Q: How does a small protein grip a site made mostly of loops, where greasy and aromatic side chains lie among charged and polar ones? The target is the glutathione peroxidase homolog BsaA from Staphylococcus epidermidis, and the binder is a 70-residue minibinder.

Target sequence: MSIYDIAVENYDGSTYLLKRYKGKVLIIVNTATNCTLNDQFNKLEMLYKKYHKYGLEILSFPCNDFNNQEPGLIKDIYRVYKYKFGITFPIHAKINVNGEHEHPLYTLLKCKQPGLFGSQIKWNFTKFVVDQQGNIVKRFLPCDNPNQMEKLIRQLLK

Starting binder: QLPEAQPLEANDDVAFFLFRKPGAKEPEPLALKTKGMTLEDVEAKLREKGLRARFASEEDREKFKEVLAQ

Folding the sequences together gives this model.
């Protein structure tokens, strides 16, 4: 199964296939506003602003699976992303990343890039990098600073 | 007994743990920079923070040792 055959839902309820991003480098990240790692929003935005014109997309998926750190309605969550954190990259509907109701995107990501101690997503701000051909090339730890992804992003975008 | 820190993920540079402070209702994450460390070094660092490592299995412990050696 190609990642480009997977449908995702935007914050506003509209759906699309990831094939729209063929030829782009993707960062896919499960996010939460009430997480102590939320300083990563600013670092992700800086990376997006720097590389978007060269073919980087960052796809954020609000997720409440870890310590209830993304509660509430997507409309309220979207406002926090936009007004508190200044996010300009795409924001999607809330999803589950593990368990019976996990989104098919995360089933694929976890299959292609399992963690050291099993494939399940372990915390907020787990990041996956996808190359321009749709290959899921690397999984970054929740605590990995987005700066560490930058080297790989530059290599993929050259 | 020191509170346990469970490793959730690791690579050759960083290890990510989850632990619970005594009395806390929710766990919290901890990242350690592990480049160049042995398991013994990591365990010593955790003890400095008042924690002890807890692996889910011996297999996980061995995987962790192997990634540190890279």

A: It has to cover the nonpolar surfaces while leaving polar groups with partners or water. Every structure and outcome here reflects how a computational model sees the interface, and none is a laboratory measurement.

Q: The first trial changes the binder's L to F at position 8 and A to R at position 31. L8 touches target K122 and hydrogen-bonds to it through the backbone, while A31 rests on target C143. What happens?

A: Predicted affinity decreases sharply from the start, and no reliable bound arrangement emerges. Either larger side chain might crowd the interface, but their effects cannot be separated.

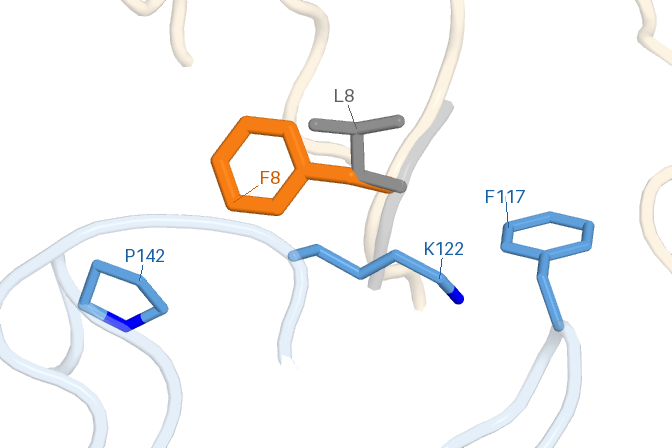
L to F at position 8 near target F117, K122 and P142, with the old side chain gray, the new one orange and target residues blue. Only one of the repeated predictions is pictured each time, with dashes for its possible hydrogen bonds; the text follows the consensus of the predictions, so the two can differ.

Q: What about E to H at position 9, in the first strand? E9 touches target G115, K122 and L141, hydrogen-bonds to the L116 backbone and forms a salt bridge with R139.

A: This is expected to be a much weaker binder. Its placement is uncertain, perhaps because histidine lacks glutamate's flexibility and negative charge beside these basic residues.

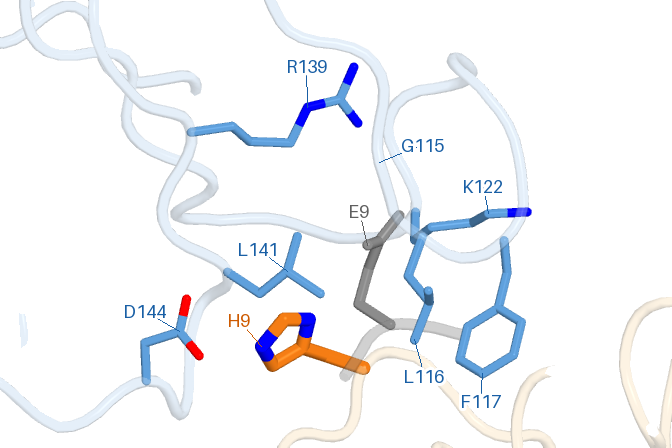
E to H at position 9, with target L116, K122, R139 and L141.

Q: In the third strand, binder P29 lies against target W123. How does P to M at position 29 fare?

A: It is inferior by the score. Methionine reaches target L37, W123, P142 and C143, but binder F16 shifts off W123 and P142, and binder L8 loses its backbone hydrogen bond. The added reach may come at its neighbors' expense.

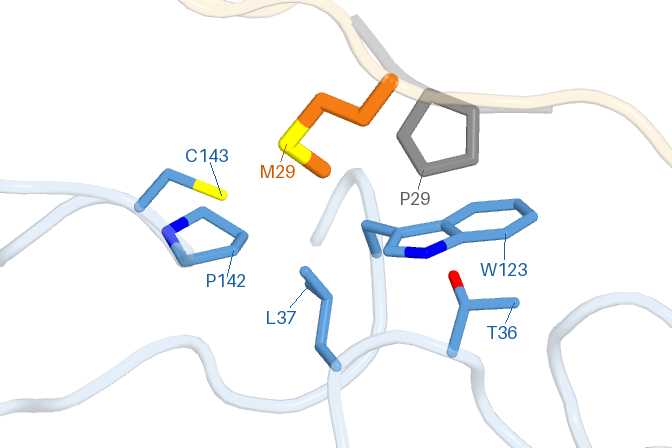
P to M at position 29, with target L37, W123, P142 and C143.

Q: And F to L at position 16, where the second strand meets target W123, P142 and C143?

A: Predicted affinity increases, making this the best design so far. Leucine keeps P142 and C143 and gives up W123. A smaller nonpolar side chain probably fits against this target loop more comfortably.

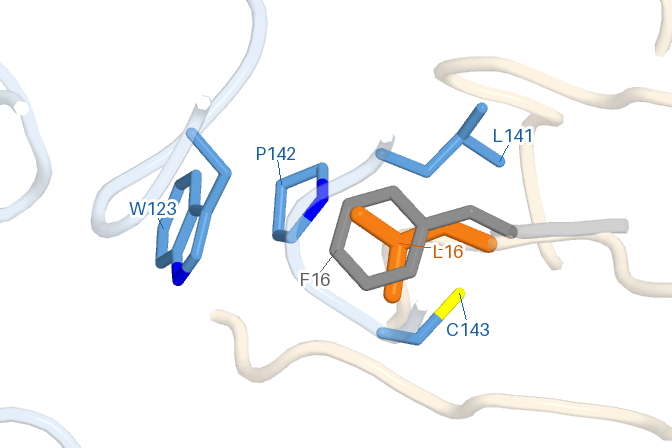
F to L at position 16, with target W123, P142 and C143.

Q: Building on that, a trial combines E to F at position 9, P to F at position 27 and D to I at position 60. E9 contacts target G115, L116 and L141, P27's backbone bonds to target N67, and D60 touches target F117. The result?

A: The predicted effect is strongly negative, with no dependable docking. Losing glutamate at position 9 may again matter, though any of the replacements could be responsible.

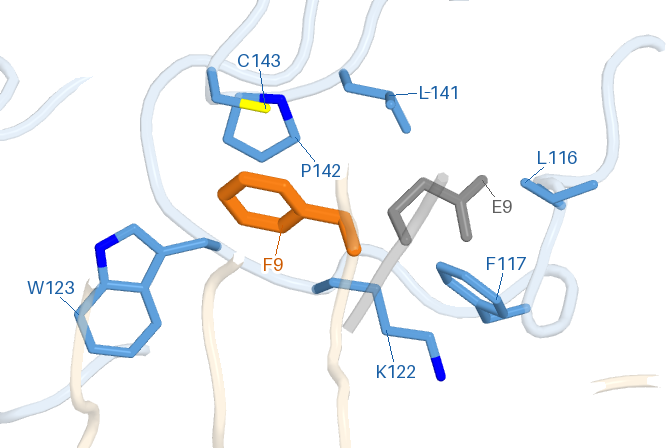
E to F at position 9, with target L116, F117, K122 and L141.

Q: What of N to S at position 11 with E to N at position 26? In these binder loops, N11 hydrogen-bonds to target D144 and E26 grazes target N67.

A: Predicted affinity decreases. S11 keeps the bond and N26 settles against N67, but binder D13 now sits near target D144, and binder V14 leaves target C143. Repulsion between the aspartates may contribute.

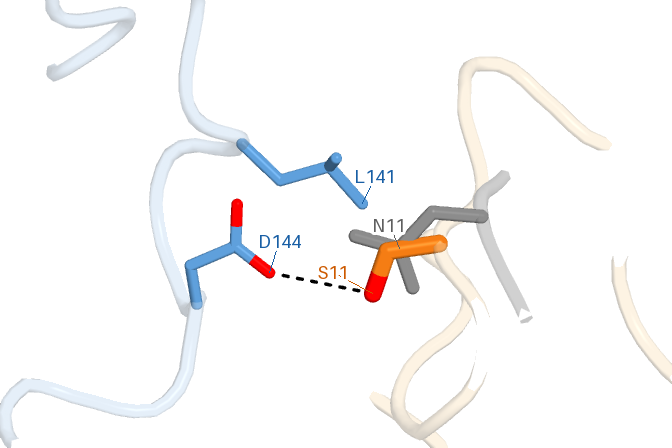
N to S at position 11, with target L141 and D144.

Q: Binder L18 leans on target W123, and binder K63, in the second helix, on target L116. What follows from L to Y at position 18 and K to Y at position 63?

A: The pair is far inferior by the score and yields no trustworthy complex. Bulky rings with polar tips may fit these nonpolar contacts poorly, but neither is tested alone.

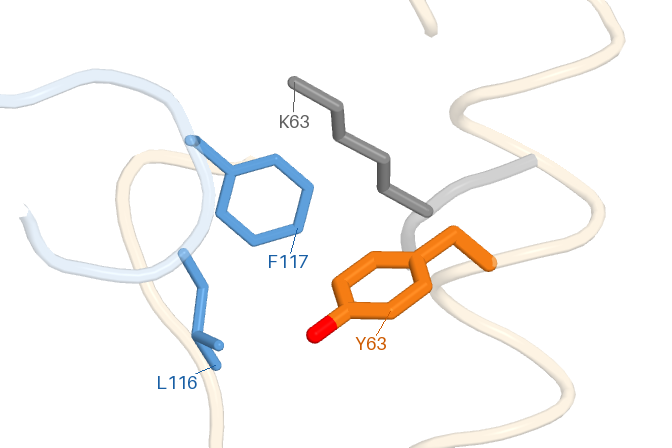
K to Y at position 63, with target L116 and F117.

Q: What does E to N at position 26 do alone, given E26's marginal contact with target N67?

A: Predicted affinity is essentially unchanged, so it is not kept. N26 makes fuller contact with N67, while binder L8 loses its backbone bond. This suggests that the earlier pair's decline involves serine at position 11.

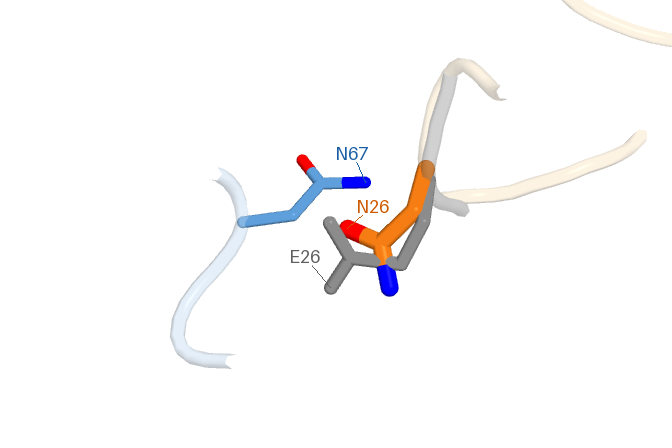
E to N at position 26, with target N67.

Q: In the second helix, binder F64 meets target F117. How about F to W at position 64?

A: A much weaker binder is expected. Tryptophan still touches F117, but binder P7 loses that ring and other first-strand contacts rearrange. The larger side chain may displace the strand, even though binder E9 regains the salt bridge it has in the starting design.

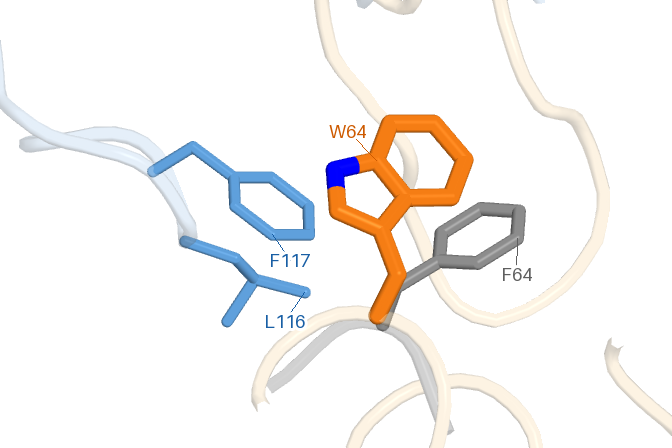
F to W at position 64, with target L116 and F117.

Q: Next come P to I at position 7, A to V at position 31 and D to W at position 60. P7 and D60 touch target F117, and A31 touches target C143. What changes?

A: The predicted effect is about neutral, and the best design so far stands. Each new residue keeps its predecessor's partner, but binder F64 loses F117, and binder V14 and L16 lose C143. The added bulk seems merely to trade contacts.

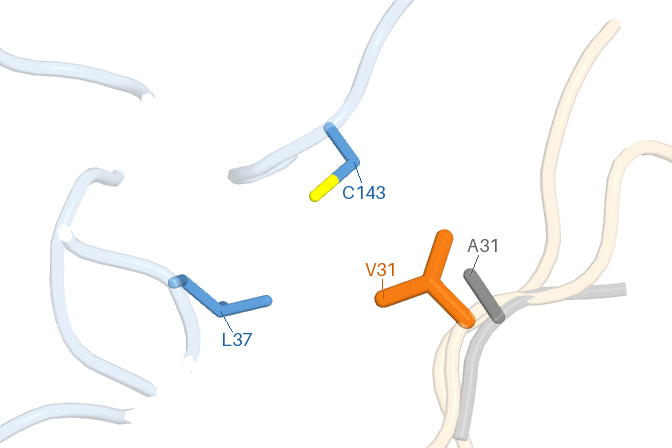
A to V at position 31, with target L37 and C143.

Q: And P to F at position 7 with L to V at position 18, where the old residues meet target F117 and W123 respectively?

A: Predicted affinity increases, and both carry forward. Those partners are retained, while binder P29 gains target L37 and binder K63 gains F117, although the first strand loses hydrogen bonds. Aromatic pairing at F117 or an easier fit beside W123 could explain the gain.

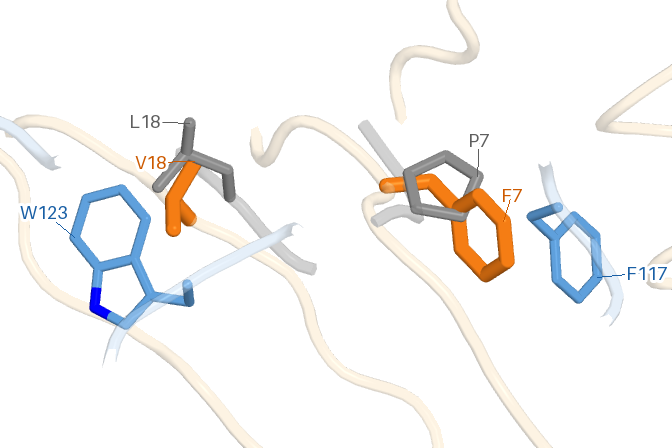
P to F at position 7 and L to V at position 18, with target F117 and W123.

Q: Now take N to S at position 11, V to N at position 14 and E to N at position 26. N11 bonds to target D144, V14 touches target C143 and D144, and E26 skims target N67. How does that compare?

A: It is superior by the score and becomes the best design so far. N14 keeps C143 and hydrogen-bonds to target D144 and Q148. S11 bonds to D144 and touches target L141, and N26 rests on N67. The new polar bonds plausibly help, but N14 is never tested alone, and the background has changed since the other replacements were tried.

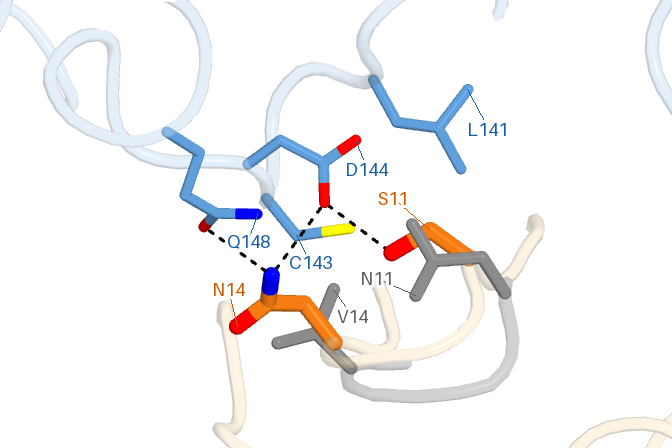
V to N at position 14 and N to S at position 11, with target L141, C143, D144 and Q148.

Q: Binder A10, in the first strand, only brushes target F117 and L141. What about A to M at position 10?

A: The predicted effect is negative. Methionine lies against F117 and the strand recovers hydrogen bonds, but binder N14 loses its bonds to target D144 and Q148. Accommodating the longer side chain may pull that polar patch apart.

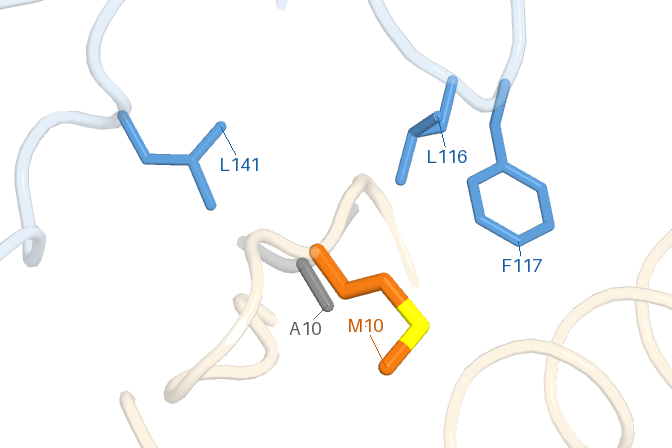
A to M at position 10, with target L116, F117 and L141.

Q: Another trial combines L to Y at position 16, K to F at position 63 and V to M at position 67. L16 touches target P142 and C143, K63 lies along target L116 and F117 and hydrogen-bonds to the L116 backbone, and V67 also meets F117. How does it turn out?

A: Predicted affinity decreases steeply, and the binder's placement is too uncertain to reveal new contacts. Tyrosine returns a bulky ring to a position where leucine outscores phenylalanine, and the F63 side chain cannot donate a hydrogen bond as lysine can. Either may hurt, as may the longer methionine, but the trial does not separate them.

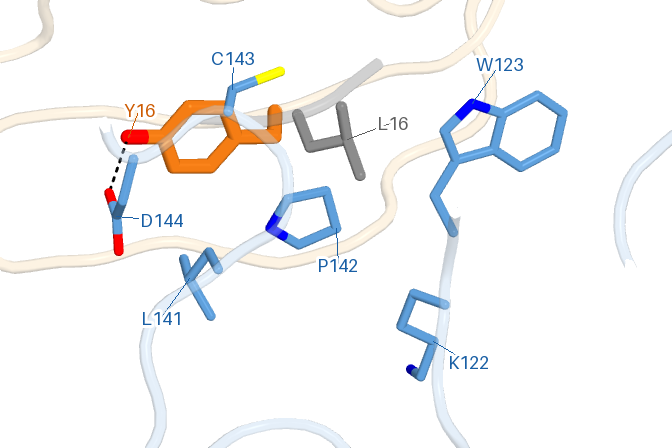
L to Y at position 16, with target W123, L141, P142 and C143.

Q: Which design is best overall?

A: The one carrying F7, S11, N14, L16, V18 and N26. Its interface is confidently modelled, and it is expected to be a much stronger binder than the start.

Final binder: QLPEAQFLEASDDNALFVFRKPGAKNPEPLALKTKGMTLEDVEAKLREKGLRARFASEEDREKFKEVLAQ

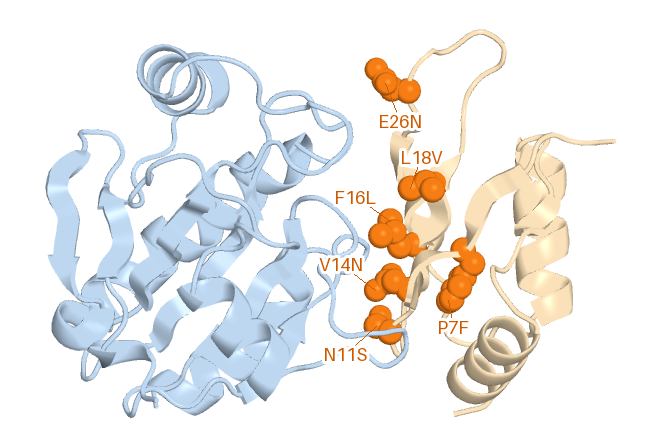
The whole final complex, with the target pale blue, the binder pale orange and side chains that differ from the start as orange spheres.

Q: What does this target want from a binder?

A: The predictions favor closely fitted nonpolar contacts: binder F7, F64 and V67 around target F117, with binder K63 alongside target L116. Compact side chains at binder positions 16, 18, 29 and 31 cover target W123, P142 and C143.

They also favor keeping binder L8 and E9 beside target K122, although the final interface lacks E9's original salt bridge. Small polar residues at positions 11 and 14, taken together, suit target D144 and Q148, while binder P27's backbone holds target N67.

They disfavor methionine at positions 10 and 29, tryptophan at 64, rings at 9, and possibly an acid close to target D144. Extra reach is a poor bargain when it dislodges neighboring contacts.